# Refining a minibinder against a winged helix-turn-helix regulator

The target is a winged helix-turn-helix transcriptional regulator from Bacillales.

Target sequence: MDKELVIELERIVREISVIVKRKGRDILNDFPITPPQFTALVWLQEEGDMTIGELSQKMYLACSTMTDLVDRMEKNDVVERVRDTRDRRVVRIHLLDKGVALIQDVMKARQAYLSEVMSHFSEDEIKEILKHLSLLHQEMNK

Starting design: SKTAEVAREILSRAQYLEGEISDLARDEEEARKGKGTFSRLLSKLRKAVRESGEDSEEAKAVVAQINYLLLNFIISLKL

In silico complex, binder last:
Amino acid sequence: MDKELVIELERIVREISVIVKRKGRDILNDFPITPPQFTALVWLQEEGDMTIGELSQKMYLACSTMTDLVDRMEKNDVVERVRDTRDRRVVRIHLLDKGVALIQDVMKARQAYLSEVMSHFSEDEIKEILKHLSLLHQEMNK
Amino acid sequence: SKTAEVAREILSRAQYLEGEISDLARDEEEARKGKGTFSRLLSKLRKAVRESGEDSEEAKAVVAQINYLLLNFIISLKL
């Protein structure tokens, strides 16, 4: 492996990672949601209804902090508290349609950014980028 | 415990995490405030671990505060 090539690849991957993460944060500024709140919504979408205790554990936050996040998200109608049908003492946080739509809109904004970045590339160039990034991603997951 | 693992990860990678806050900040003001808050919380964590241990309630409370800060910068701790 050419040492100069590896050095440049590491730098470019690192810089792309920072750019993508920073843009993701900036995109959230256009939505009525903070990054911790968005992270909680994604957990609810992936795992289904969860208690505050479960969310707190997943995110390594204090329960009081999670309660505050959930209160704000409930005020914004992206989640609601529901009682478990089998044990009414158990309260779970349920992702509402507005919350699902919010996640989708954030992802669409991220995709629109990527599309704009590649607006000057040919379809063939985009396919080659996708092919080689997919191979790299697969190798990194071994 | 998992919280003790997170505390050790934060302490061992402190300089790297501070760098990530700078990299992900929107501007110099956010970077300065984020690093300042991180430095203060890191000092509190070191004290809590030294005086009461990694599994202490004091250390757990500071870890939670650090995680909240990191989440606002979309910084994830592995494991």

Nothing here was measured in a lab: every structure and outcome is computed.

The 79-residue binder spans two target patches. Its Glu20, Asp23, Leu24, Arg26, Glu30 and Phe73 face a basic helix carrying target Lys21, Arg22 and Arg25. Its third helix, with Ala64, Asn67, Tyr68 and Leu71, covers a largely nonpolar surface formed by target Pro36 and the stretch from Met59 to Thr65. Each step mutates the working design, the best so far, which begins as this sequence.

## Step 1: R26E, Y68D, N72R

When R26E, Y68D and N72R are introduced, predicted binding weakens sharply. No reliable pose emerges, so explanations are tentative. Asp68 replaces a ring that lay on target Pro36, Leu61 and Thr65 with a charge, and Arg72 may be repelled by target Arg25.

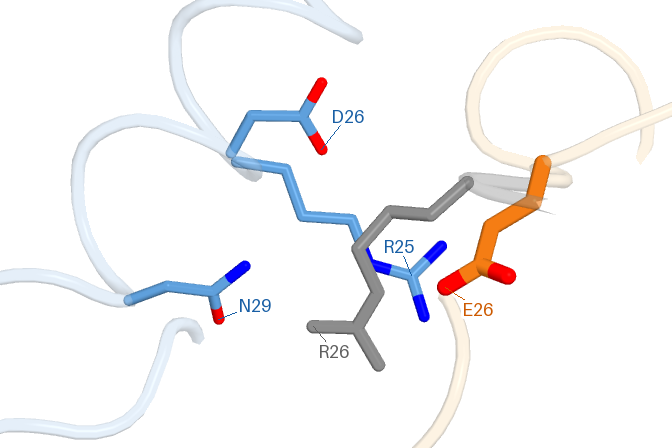
R26E near target Arg25, Asp26 and Asn29, with the old side chain gray, the new one orange and target residues blue. Only one of the repeated predictions is pictured each time, with dashes for its possible hydrogen bonds; a bond that most other predictions lack is treated as absent in the text.

## Step 2: N67H, F73W, L79I

With N67H, F73W and L79I, predicted binding goes down. His67 still touches target Tyr60 but lacks the hydrogen bond Asn67 made to its backbone. Trp73 stays on target Arg25, while Ile79 gives up a faint contact with Tyr60.

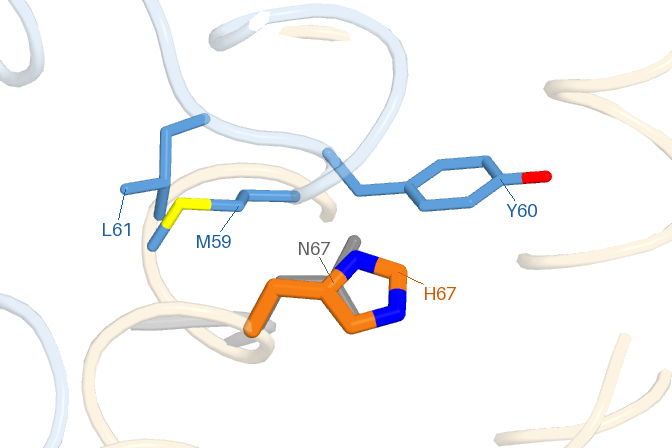
N67H beside target Met59, Tyr60 and Leu61.

## Step 3: K2V, Y68A, N72D

Next come K2V, Y68A and N72D, and computed affinity is much worse. Val2 settles against target Tyr60, but Ala68 only grazes target Leu61, and Asp72 keeps the backbone bond to target Arg25 while leaving Pro36. Uncovering the nonpolar patch is a likely cost.

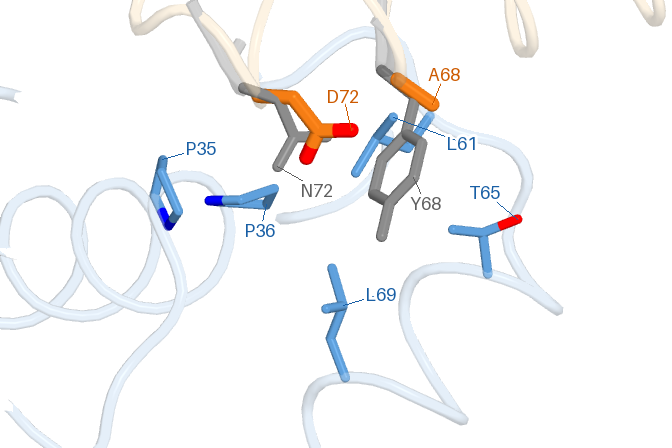
N72D and Y68A with target Pro35, Pro36, Leu61, Thr65 and Leu69.

## Step 4: L24I, L71N, F73L

The binder receives L24I, L71N and F73L, and the prediction is a steep decline. The model cannot place this variant with confidence. Leu71 had nestled among target Pro36, Met59 and Leu61, where a polar asparagine probably fits poorly, though either other mutation could contribute.

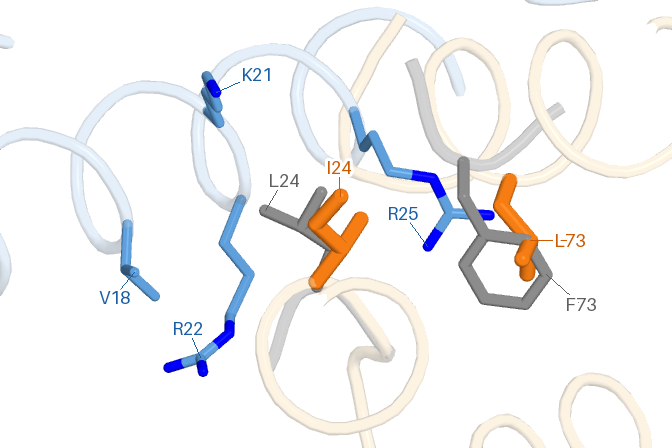
L24I and F73L, overlaid on the earlier pose, near target Val18, Lys21, Arg22 and Arg25.

## Step 5: V6I, R26E, A64S

When V6I, R26E and A64S are introduced, predicted binding improves. Ile6 stays on target Tyr60. Ser64 keeps its packing on target Leu61 and Ala62 and adds a hydrogen bond to the Ala62 backbone, while binder Tyr68 now reaches target Leu69. Glu26 still bonds to target Asn29, trading a like charge at target Arg25 for one at target Asp26.

Credit cannot be divided, but R26E evidently need not cause the collapse of step 1. All three mutations enter the working design.

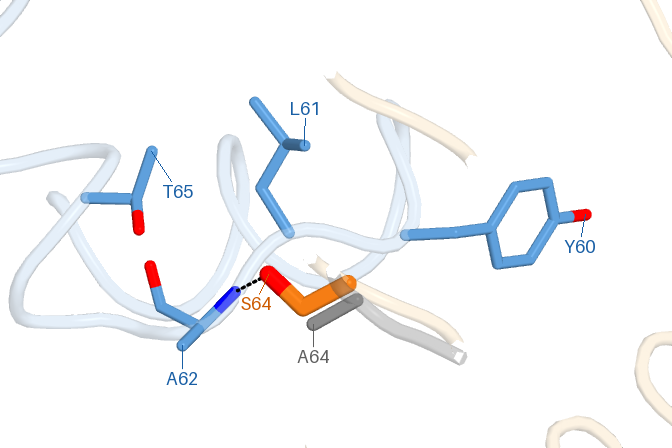
A64S beside target Tyr60, Leu61, Ala62 and Thr65.

## Step 6: E30D, N67R, F73Y

With E30D, N67R and F73Y, predicted binding falls a long way. There is no trustworthy pose to inspect. The shorter Asp30 may miss the salt bridge Glu30 made with target Arg25, and Arg67 may crowd target Tyr60.

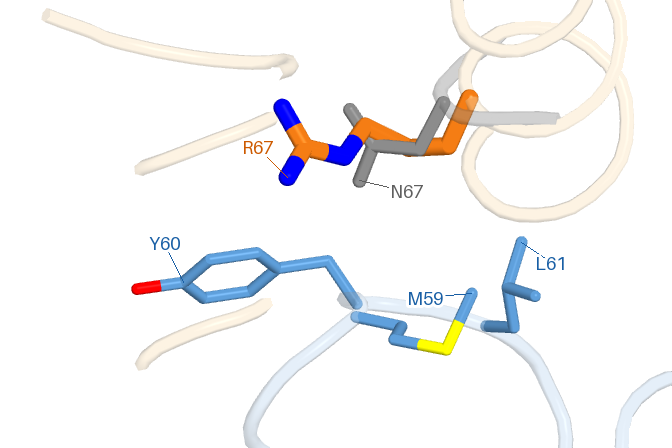
N67R near target Met59, Tyr60 and Leu61.

## Step 7: E30Q, F73D

Next come E30Q and F73D, and computed affinity worsens. Neutral Gln30 loses the salt bridge to target Arg25, and Asp73 forms one in place of the ring's packing. Binder Glu26 and Asn72 also lose their hydrogen bonds to the target. An acid beside Arg25 is apparently not enough by itself.

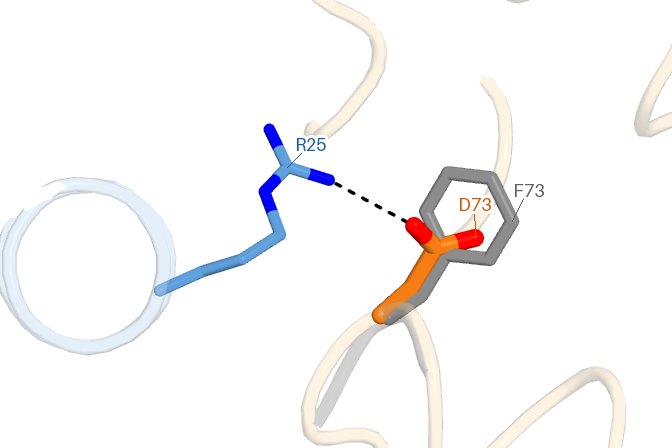
F73D beside target Arg25.

## Step 8: L24F, E26Q, E30L

The binder receives L24F, E26Q and E30L, and the prediction is a large decline. Gln26 hydrogen-bonds to both target Asp26 and Asn29, and Phe24 reaches target Val18. Target Arg25, however, loses its backbone bond with binder position 24, its salt bridge with position 30 and its packing with Phe73, which may outweigh those gains.

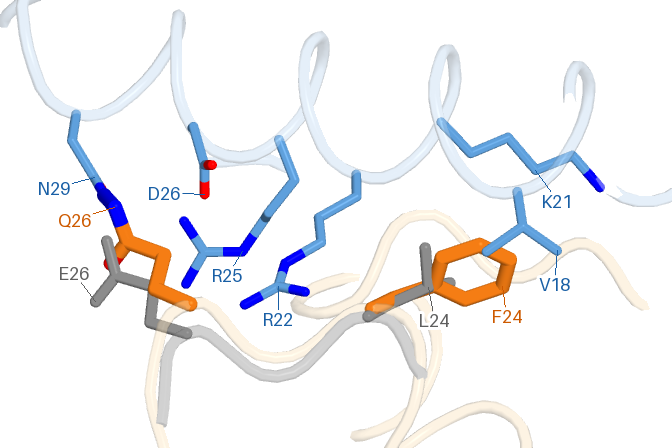
L24F and E26Q with target Val18, Lys21, Arg22, Arg25, Asp26 and Asn29.

## Step 9: D23V, S64W, F73Q

When D23V, S64W and F73Q are introduced, predicted binding weakens greatly. Val23 stays on target Val18 and makes a backbone bond to Arg22. Trp64 spreads onto target Tyr60 but cannot keep serine's hydrogen bond, and Gln73 trades packing on target Arg25 for a hydrogen bond. Binder Asn67 and Asn72 lose their bonds to the target too, suggesting that the third helix shifts.

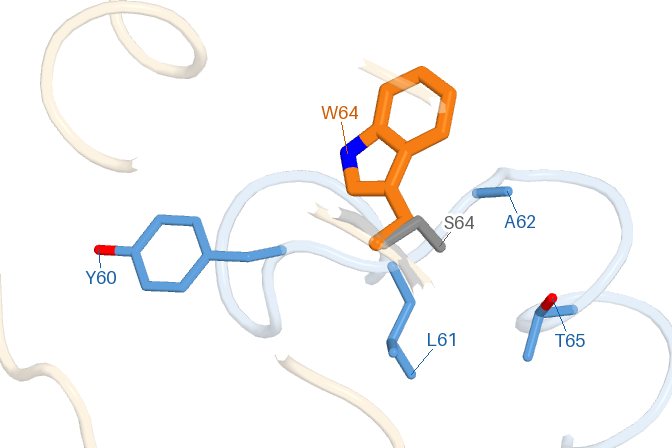
S64W against target Tyr60, Leu61, Ala62 and Thr65.

## Step 10: S64I, N67D, N72W

With S64I, N67D and N72W, predicted binding drops steeply. The pose is uncertain. Ile64 lacks the hydroxyl that could bond to target Ala62, Asp67 cannot donate a side-chain hydrogen bond to target Tyr60, and Trp72 may be too large beside target Pro36.

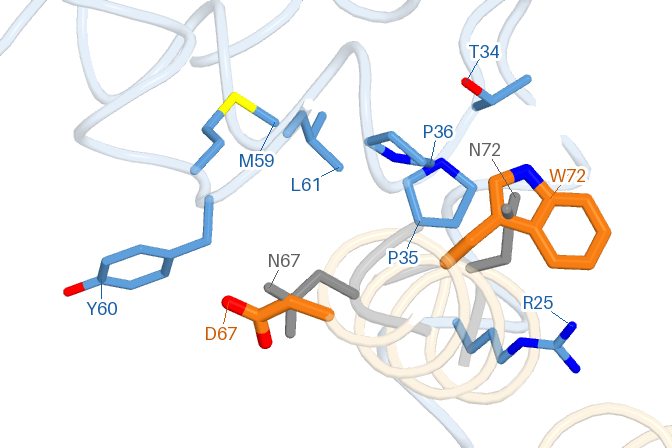
N67D and N72W, overlaid on the earlier pose, near target Arg25, Pro35, Pro36 and Tyr60.

## Step 11: T3Q, N67A, I74E

Next come T3Q, N67A and I74E, and computed affinity improves. Gln3 makes no lasting contact. Glu74 keeps the packing on target Arg25 and Pro35 and adds a salt bridge to target Arg110. Ala67 rests on target Tyr60 without the old hydrogen bond, so that bond appears dispensable.

Binder Leu71 also gains target Thr39, and Leu77 gains Tyr60, perhaps because a smaller residue at 67 lets the surfaces close. All three mutations join the working design.

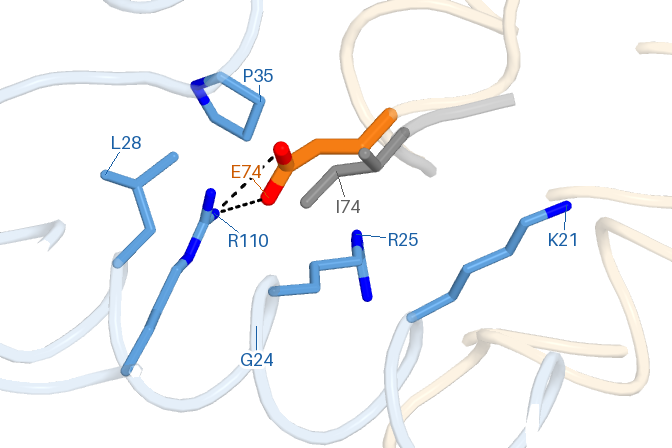
I74E with target Arg25, Pro35 and Arg110.

## Step 12: D23L, L71K, E74Q

The binder receives D23L, L71K and E74Q, and the prediction is a severe decline. No dependable pose results. Two acids disappear from a binder facing basic residues, and Lys71 puts a charge where leucine lay among target Pro36, Thr39, Met59 and Leu61. As in step 4, a polar residue at 71 is a suspect.

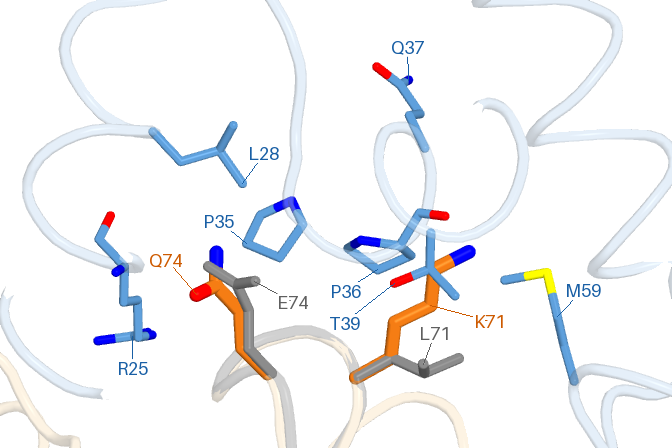
E74Q and L71K, overlaid on the earlier pose, near target Arg25, Pro35, Pro36, Thr39 and Met59.

## Step 13: D23R, F73L

When D23R and F73L are introduced, predicted binding weakens. Arg23 keeps the contacts with target Val18 and Arg22 but brings positive charge to a basic helix. Leu73 only brushes target Arg25. Binder Ala25 and Glu74 gain hydrogen bonds to the target, while Glu26 and Asn72 lose theirs.

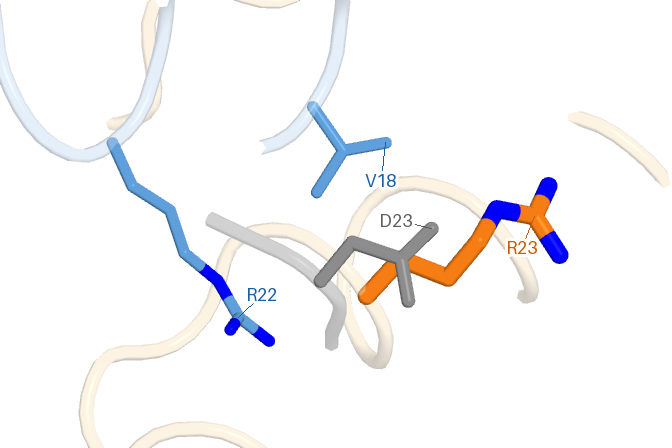
D23R beside target Val18 and Arg22.

## Step 14: S64L, F73Y, L77I

With S64L, F73Y and L77I, predicted binding goes far down. Tyr73 stays on target Arg25. Leu64 reaches target Tyr60 but forfeits the bond to Ala62, and Ile77 leaves Tyr60. Binder Leu71 also slips off target Met59, and Glu74 off Arg25, hinting at a looser fit.

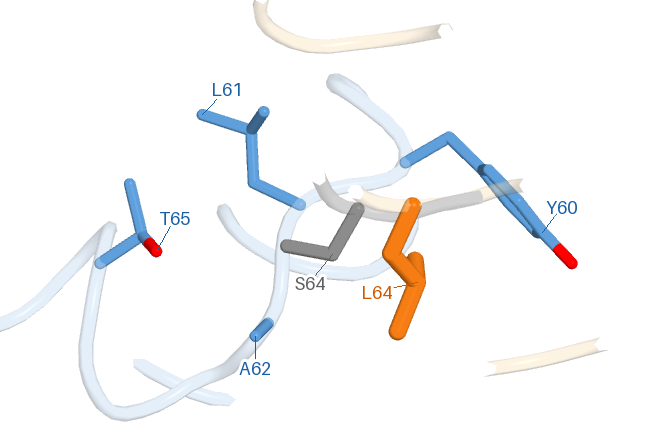
S64L against target Tyr60, Leu61, Ala62 and Thr65.

## Step 15: S64T, L77M

Next come S64T and L77M, and computed affinity is about the same. Thr64 preserves the hydrogen bond to target Ala62 and also touches target Thr65, while Met77 stays on target Tyr60. Keeping the hydroxyl and the nonpolar contact probably explains the tolerance. The working design retains Ser64 and Leu77.

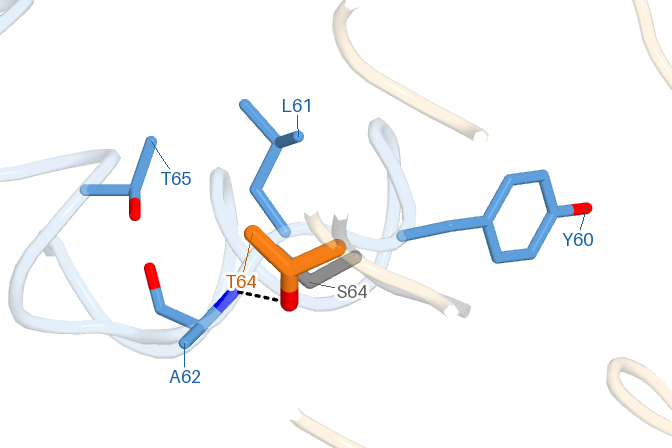
S64T beside target Tyr60, Leu61, Ala62 and Thr65.

## Step 16: E26R, A67I, Y68N

The binder receives E26R, A67I and Y68N, and the prediction is a large decline. Arg26 again sits near the like charge of target Arg25. Ile67 adds a contact with target Leu61, but Asn68 only skims the surface tyrosine covered. Binder Leu71 loses target Thr39 and Met59, and Leu77 loses Tyr60, so the nonpolar patch seems to come loose.

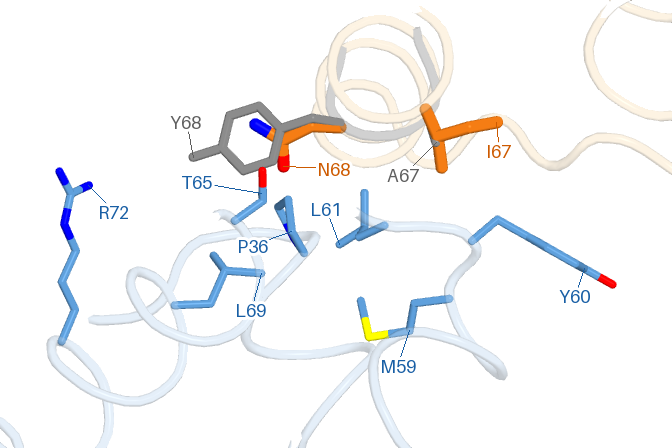
Y68N and A67I with target Pro36, Met59, Tyr60, Leu61, Thr65 and Leu69.

## Step 17: K2S, E74G

When K2S and E74G are introduced, predicted binding improves. Ser2 drops a faint contact with target Tyr60. Gly74 loses target Pro35 and the salt bridge to Arg110, and hardly meets Arg25. The contacts do not explain the gain, although glycine might relax the binder's loop. Both mutations are carried into the working design.

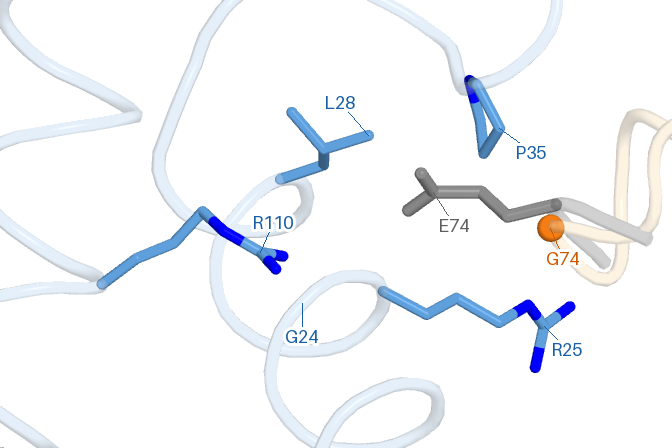
E74G near target Arg25, Pro35 and Arg110.

## Step 18: A25L, E30D, L77Q

With A25L, E30D and L77Q, predicted binding falls sharply. Leu25 makes little contact, Asp30 fails to hold target Arg25, and Gln77 moves from target Tyr60 to Thr39. Binder Glu26 gains a salt bridge with target Arg22 but loses Asn29, and Phe73 leaves Arg25. Both patches are disturbed.

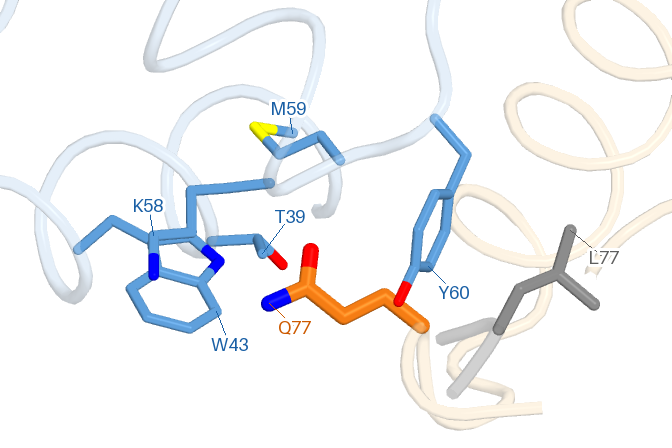
L77Q with target Thr39, Trp43, Lys58, Met59 and Tyr60.

## What this target wants from a binder

The best design comes from step 17 and carries K2S, T3Q, V6I, R26E, A64S, N67A and I74G. Its interface is modelled with confidence, and it is predicted to bind far better than the starting design.

Final design: SSQAEIAREILSRAQYLEGEISDLAEDEEEARKGKGTFSRLLSKLRKAVRESGEDSEEAKAVVSQIAYLLLNFGISLKL

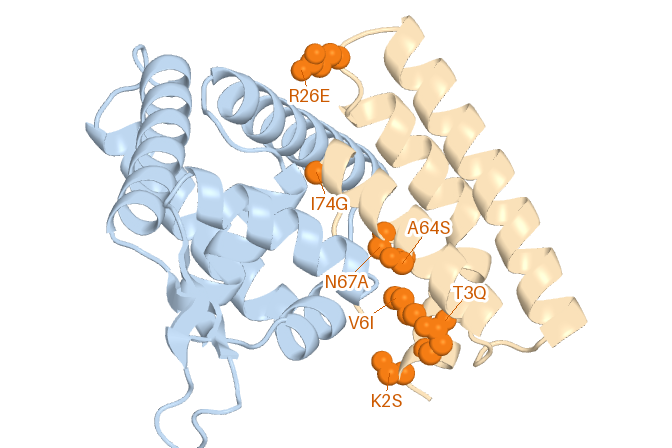
The final complex, with the target pale blue, the binder pale orange and side chains that differ from the start as orange spheres.

Because mutations always came in groups, these preferences are inferences.

On the nonpolar patch, the predictions favor binder Tyr68 and Leu71 over target Pro36 and Leu61, with Asn72 alongside. Position 64 suits a small hydroxyl side chain, serine or threonine, that bonds to the target Ala62 backbone. Target Tyr60 is covered by a small residue at binder position 67 and by nonpolar Ile6, Leu77 and Leu79, with methionine tolerated at 77.

On the basic helix, they favor surrounding target Arg25 with the full-length acid of binder Glu30, the ring of Phe73 and backbone bonds from Leu24 and Asn72. Binder Glu20 pairs with target Lys21, Asp23 lies by Val18 and Arg22, and Glu26 bonds to Asn29. Position 74 needs no side chain.

The predictions disfavor bulk at binder positions 64 and 67, small or polar replacements at 68 and 71, a shortened or neutral residue at 30, and added positive charge facing the basic helix. A new contact seldom appears to repay loosening either patch.